# Fitting a two-helix minibinder to an ESAT-6-like protein

The binder covered a long, largely hydrophobic face formed by the helices of an ESAT-6-like protein from Lachnospiraceae. Aromatic and aliphatic side chains lined this face, with charged and polar ones along its edges. Structures and binding outcomes alike were computed, and none were measured.

Target sequence: MAGQIRITPEQMHARAGEFRNAESEYSRVISTMRNLINTLQGEWEGAASESFAAQFESLQPSFNQMDQLILDIAKQCDDVADATQALDEEIASKFK

Starting binder, 64 residues: IIEKLIKAIDAAEDILADIARKIDDDSDDDEDDDDDEDDIRQIMKNIDDLKDLKAQAKKLKKMM

The binder's first helix ran from target L40 past M33, Y26 and F19 to R15. Its second returned along target L69, M66, F63 and F52, ending near W44. At each step, a script made mutations in the best design so far, the parent.

## 1. Binder positions 5, 50 and 56

The set L5->K, L50->D and Q56->Y was predicted to underperform the parent by a wide margin. In the parent, binder L5 nestled among target M33, L36, I37 and F52, L50 met target F63, and Q56 lay against target F52 and Q55. The variant could not be placed reliably, so its contacts were unknown. Putting charges into two hydrophobic sites was the likely problem, though the tyrosine could not be judged separately.

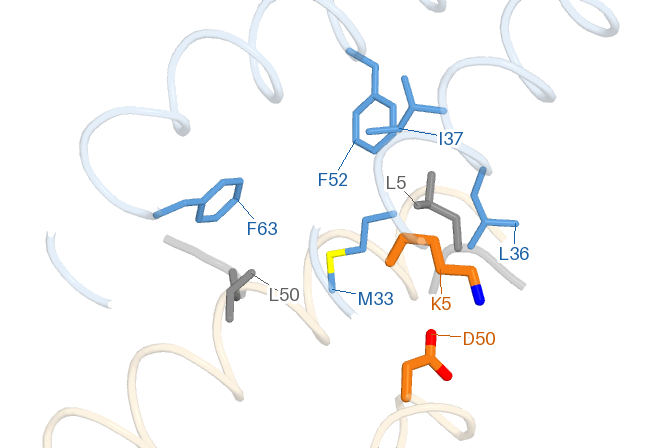
L5->K and L50->D near target M33, L36, I37, F52 and F63, with old side chains gray, new ones orange and target residues blue. Dashes in these pictures mark polar contacts in a single prediction; the text counts only contacts that most of the models share.

## 2. Binder positions 39, 49 and 57

Carrying D39->F, D49->S and A57->I, the modelled complex appeared less stable than the parent's. Binder F39 added target I73 to the aspartate's contact with L69, while S49 stayed on target L59 and I57 on target F52. Elsewhere, binder K22 gained a salt bridge to target E18, and binder A11 lost target V29. These contacts did not explain the decline, although isoleucine may have been too bulky beside the aromatic ring.

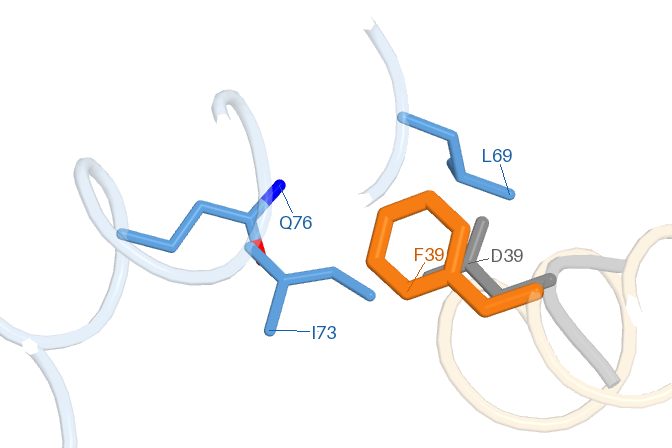
D39->F beside target L69, I73 and Q76.

## 3. Binder positions 12, 19 and 50

According to the prediction, the A12->R, I19->K and L50->G variant bound far worse than the parent. No dependable binding mode emerged. Binder A12 had sat against target Y26, I19 against target F19, A22 and I70, and L50 against target F63. Long cations would be hard to accommodate at such nonpolar sites, while glycine removes packing and weakens a helix. Any of these could have contributed.

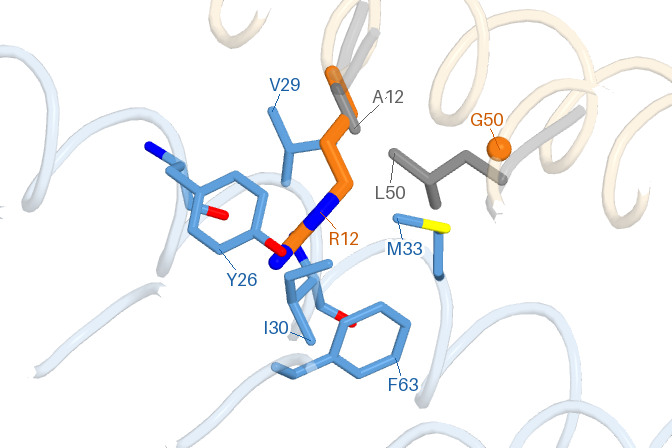
A12->R and L50->G, laid onto the parent's pose, near target Y26, V29, I30, M33 and F63.

## 4. Binder positions 8, 26 and 46

The set A8->L, D26->L and N46->Q was predicted to outperform the parent. Binder A8 had only grazed target V29 and M33, whereas leucine packed against both and against T32. Binder L26 traded a salt bridge with target R15 for packing on M12, R15 and F19.

Binder Q46, one methylene longer than asparagine, kept target M66, reached F63, and hydrogen-bonded to Y26 and to both the side chain and backbone of S62. Each mutation plausibly filled underused space, but their shares could not be separated. All were carried forward.

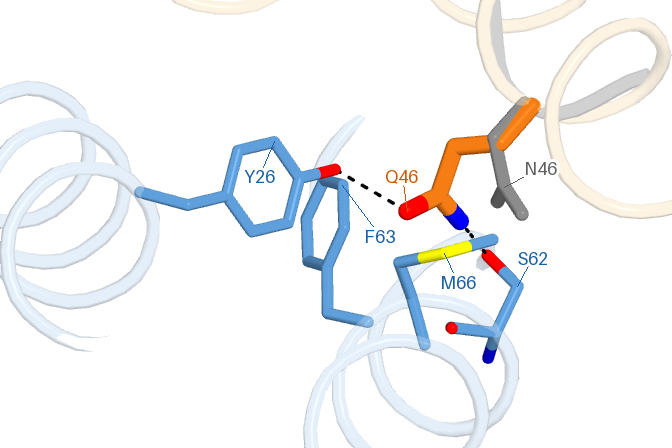
N46->Q among target Y26, S62, F63 and M66.

## 5. Binder positions 23, 31 and 56

With I23->T, E31->G and Q56->S, the computed complex appeared about as stable as the parent's. Threonine at binder position 23 retained little of the isoleucine's packing on target F19 and I73. Binder S56 stayed on target F52 and hydrogen-bonded to Q55, where glutamine had bonded to S51. Loop position 31 had no persistent partner either way. The lost packing seemed affordable in this combination, and the parent was retained.

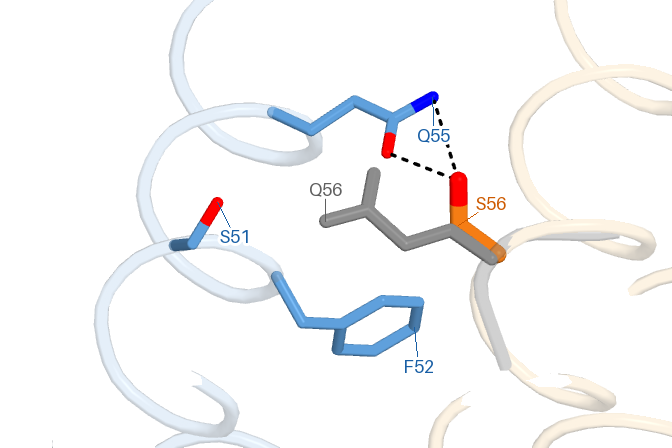
Q56->S beside target S51, F52 and Q55.

## 6. Binder positions 22, 27 and 56

The K22->L, S27->G and Q56->A variant was predicted to bind much like the parent, which stayed in place. Binder L22 kept the lysine's contact with target F19 and added E18, while position 27 remained off the interface. Binder A56 still touched target F52 but gave up Q55 and the hydrogen bond to S51, suggesting that this bond mattered little.

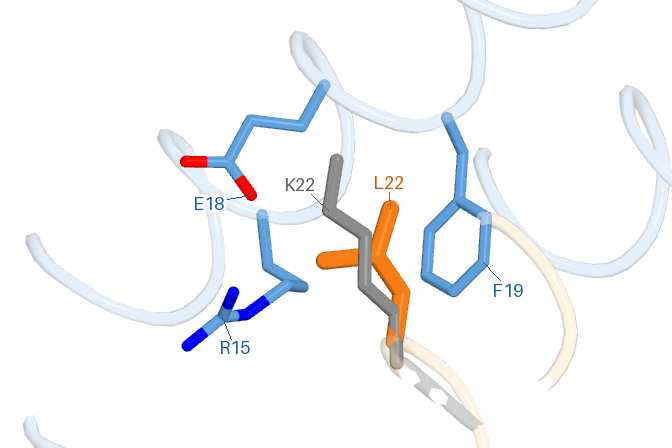
K22->L near target R15, E18 and F19.

## 7. Binder positions 15, 56 and 57

The set I15->V, Q56->R and A57->R fell far below the parent in the prediction. Binder V15 kept target A22 and Y26 but no longer reached the target's E25. Binder R56 hydrogen-bonded to target S51 and Q55 while leaving F52, and R57 took the alanine's place against that ring. Binder Q46 also lost a hydrogen bond to target S62, and both ends of the binder lost packing. A large, charged residue at 57 may have pried the interface apart, though the shorter valine could also have hurt.

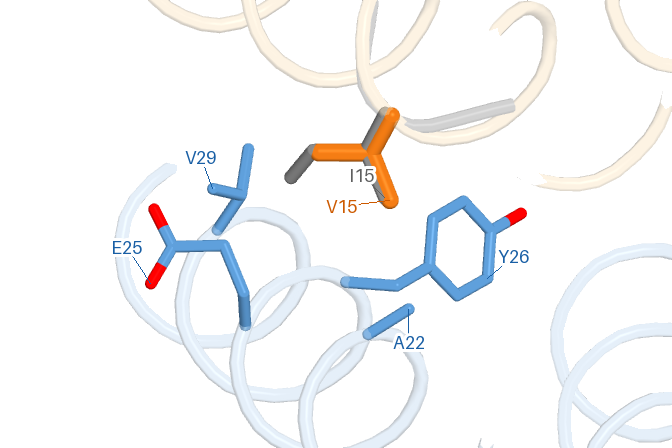
I15->V near target A22, E25, Y26 and V29.

## 8. Binder positions 5, 22 and 56

Carrying L5->I, K22->L and Q56->R, the modelled complex was about as stable as the parent's and did not replace it. Binder I5 lost target M33 but held L36, I37 and F52, so a similar hydrophobe seemed acceptable there. Binder L22 lay on target R15 and F19, and R56 again bonded to target S51 and Q55. Its tolerance here pointed toward position 15 or 57 as the trouble in step 7.

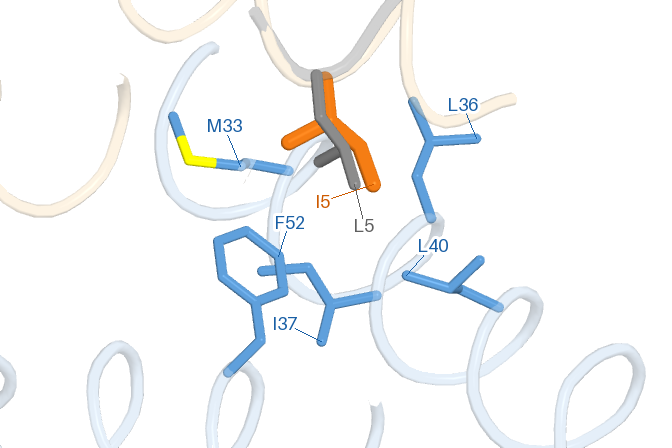
L5->I among target M33, L36, I37, L40 and F52.

## 9. Binder positions 12, 19 and 22

According to the prediction, the A12->I, I19->M and K22->Q variant bound much more weakly than the parent. Its position on the target was too uncertain to assign contacts. Binder A12 had faced target Y26, I19 had met target F19, A22 and I70, and K22 had rested on target F19. No charge was introduced, so shape was a plausible cause: isoleucine may have crowded the tyrosine, or methionine fitted poorly at 19.

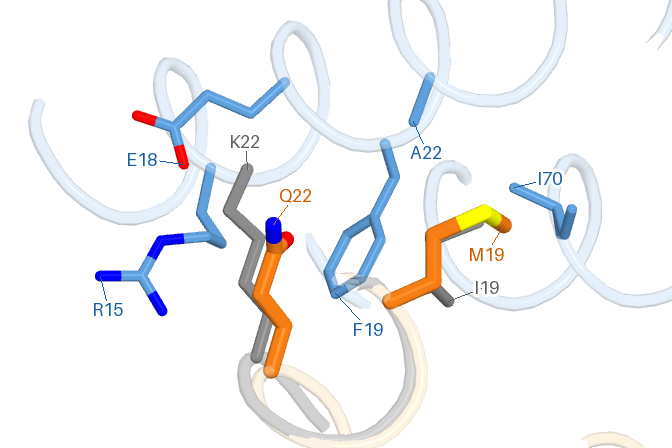
I19->M and K22->Q, laid onto the parent's pose, near target R15, E18, F19, A22 and I70.

## 10. Binder positions 25, 30 and 64

The set D25->E, D30->T and M64->Q was predicted to improve on the parent. Binder D25 had scarcely reached target R15, but the longer glutamate formed a salt bridge with it. Binder Q64 lay on target W44 as methionine had, and position 30 made no lasting contact before or after. The salt bridge was the most visible explanation, though it was not tested alone. This variant became the parent.

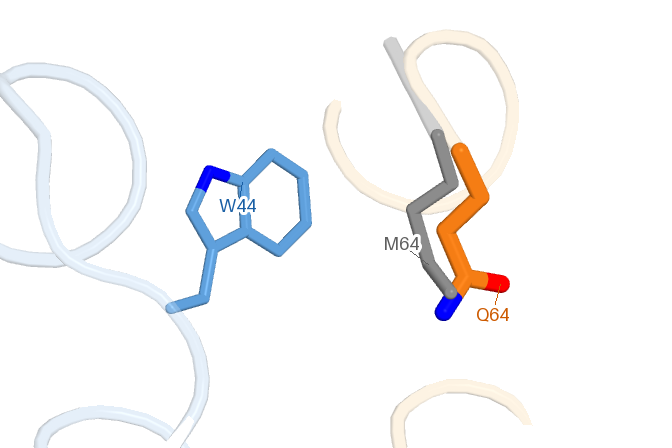
M64->Q beside target W44.

## 11. Binder positions 8, 16 and 19

With L8->G, L16->V and I19->K, the computed complex appeared far less stable than the parent's. Binder G8 lost target T32 and only brushed V29 and M33. Binder V16 kept target Y26 and M66, while K19 kept target F19 and A22 but lost I70. Binder A12 also came off target Y26. Thinner packing and a charge in the hydrophobic face probably combined to loosen the first helix.

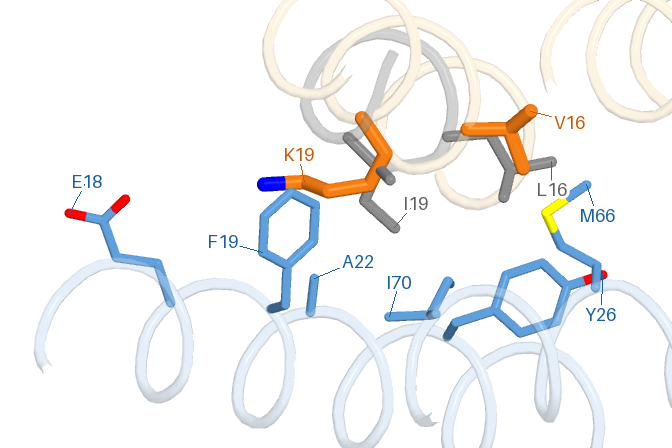
I19->K and L16->V near target E18, F19, A22, Y26, M66 and I70.

## 12. Binder positions 16, 25 and 26

The L16->K, E25->D and L26->M variant was predicted to bind worse than the parent. Binder K16 kept the leucine's partners, target Y26 and M66, and added a hydrogen bond to the tyrosine, probably poor compensation for burying a charge. Binder D25 lost the salt bridge to target R15, and M26 packed on that arginine instead of target M12 and F19. Any of the three could have been costly.

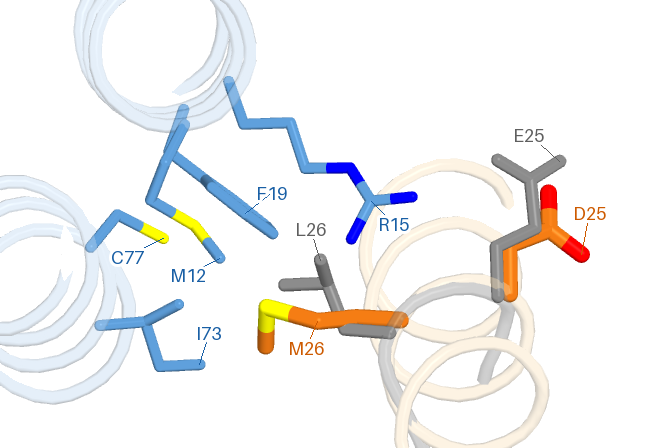
L26->M and E25->D near target M12, R15, F19, I73 and C77.

## 13. Binder positions 29, 43 and 56

The set D29->E, I43->V and Q56->S outperformed the parent in the prediction. Binder D29 had only skimmed target Q4 and R6. Glutamate formed a salt bridge with target R15 and packed on I7, while its backbone hydrogen-bonded to that of target R6.

Binder V43 kept target M66 but released L69, S56 added a hydrogen bond to target Q55, and binder L26 gained target C77. Some packing elsewhere was lost, including binder I19 on target F19. Engaging the target's N-terminal loop seemed the likeliest benefit, and all three mutations were carried forward.

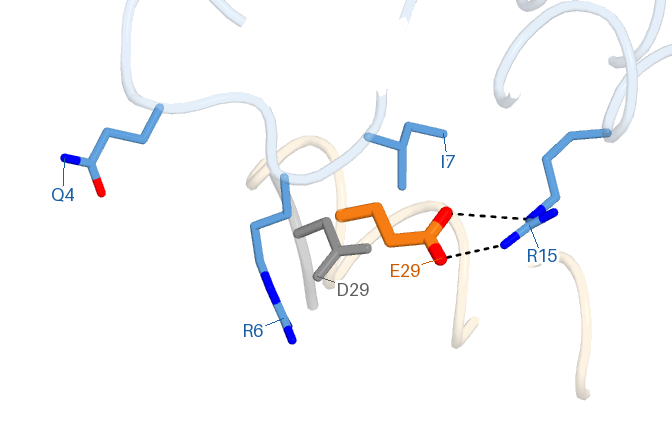
D29->E near target Q4, R6, I7 and R15.

## 14. Binder positions 19, 22 and 38

Carrying I19->V, K22->L and D38->R, the modelled complex appeared about as stable as the parent's, and the parent was kept. Binder V19 held target I70 and lost A22, which binder I15 picked up. Binder L22 replaced a salt bridge to target E18 with packing and stayed on F19. Position 38 remained clear of the target. Valine, nonpolar and beta-branched like isoleucine, seemed to preserve what position 19 needed.

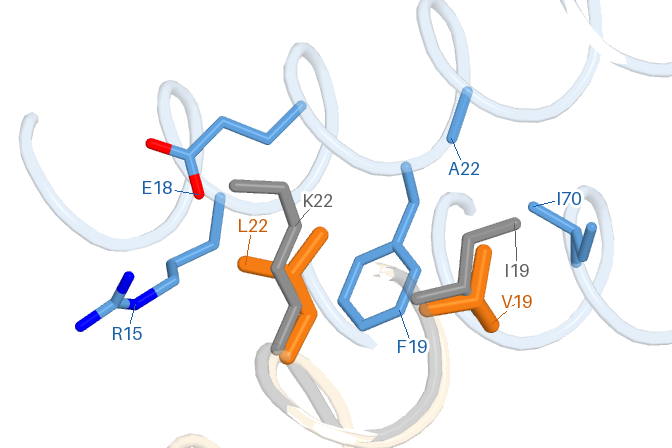
I19->V and K22->L near target R15, E18, F19, A22 and I70.

## 15. Binder positions 23, 52 and 57

According to the prediction, the I23->V, D52->N and A57->D variant bound far worse than the parent. Binder V23 kept target F19 but lost I73, and position 52 remained marginal to target Q55. Binder D57 lost the alanine's contact with target F52, and the whole binder shifted, shedding contacts on both helices. Because reduced packing at 23 had been tolerated in step 5, the carboxylate beside an aromatic ring was the stronger suspect.

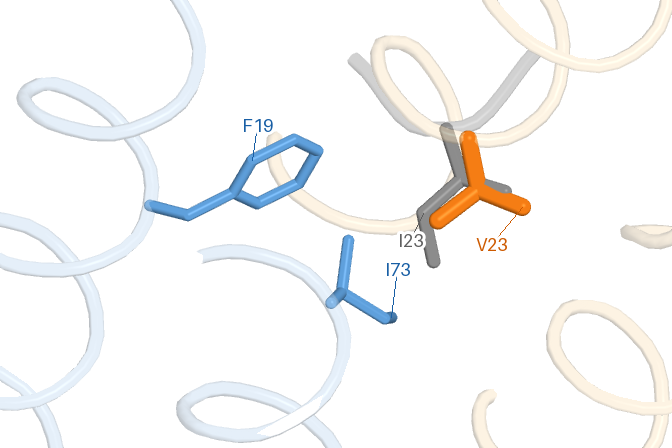
I23->V beside target F19 and I73.

## 16. Binder positions 22, 23 and 49

The set K22->L, I23->T and D49->I was predicted to underperform the parent badly. Binder L22 again gave up the salt bridge to target E18, T23 made only glancing contact with target F19 and I73, and I49 stayed on target L59. Binder Q46 lost a hydrogen bond to target S62, and binder M63 left target W44. Both L22 and T23 had been tolerated separately in earlier parents, so either their combination in this background or I49 may have been responsible. The contacts did not settle which.

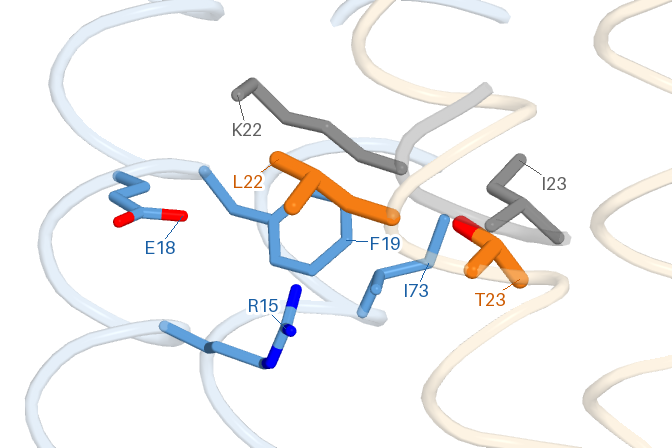
K22->L and I23->T near target R15, E18, F19 and I73.

## The best design

The design from step 13 was the best overall, with a confidently modelled interface and far better predicted binding than the start. It carried A8->L, D25->E, D26->L, D29->E, D30->T, I43->V, N46->Q, Q56->S and M64->Q. In its model, target R15 paired with binder E29 rather than E25, and binder T30 touched target M1.

Final sequence: IIEKLIKLIDAAEDILADIARKIDELSDETEDDDDDEDDIRQVMKQIDDLKDLKASAKKLKKMQ

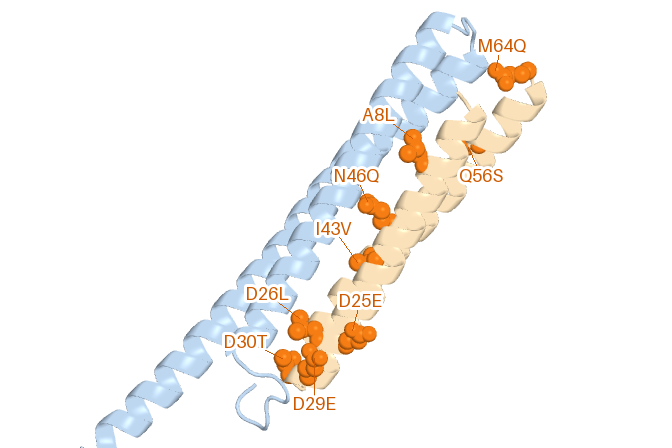
The whole final complex, with the target pale blue, the binder pale orange and side chains that differ from the start as orange spheres.

## What this target wants

Because mutations came in groups, individual preferences remain inferences. The predictions favor an unbroken aliphatic stripe on the binder: leucine or isoleucine at 5 against target L36 and I37, leucine at 8 against target V29 and M33, and leucine at 16 against target Y26 and M66. It continues with isoleucine or valine at 19 against target I70, leucine at 26 against target M12 and F19, and leucine at 50 against target F63. Alanine is favored at binder positions 12 and 57, facing target Y26 and F52, since every variant that enlarged either fared worse.

Polar residues are favored where they can reach a partner: glutamine at binder position 46 for target Y26 and S62, and glutamate at 25 and 29 near target R15. Binder positions 22 and 56 appear more forgiving. The predictions argue against charges or glycine in the hydrophobic stripe, and against bulk or charge at the two alanine sites.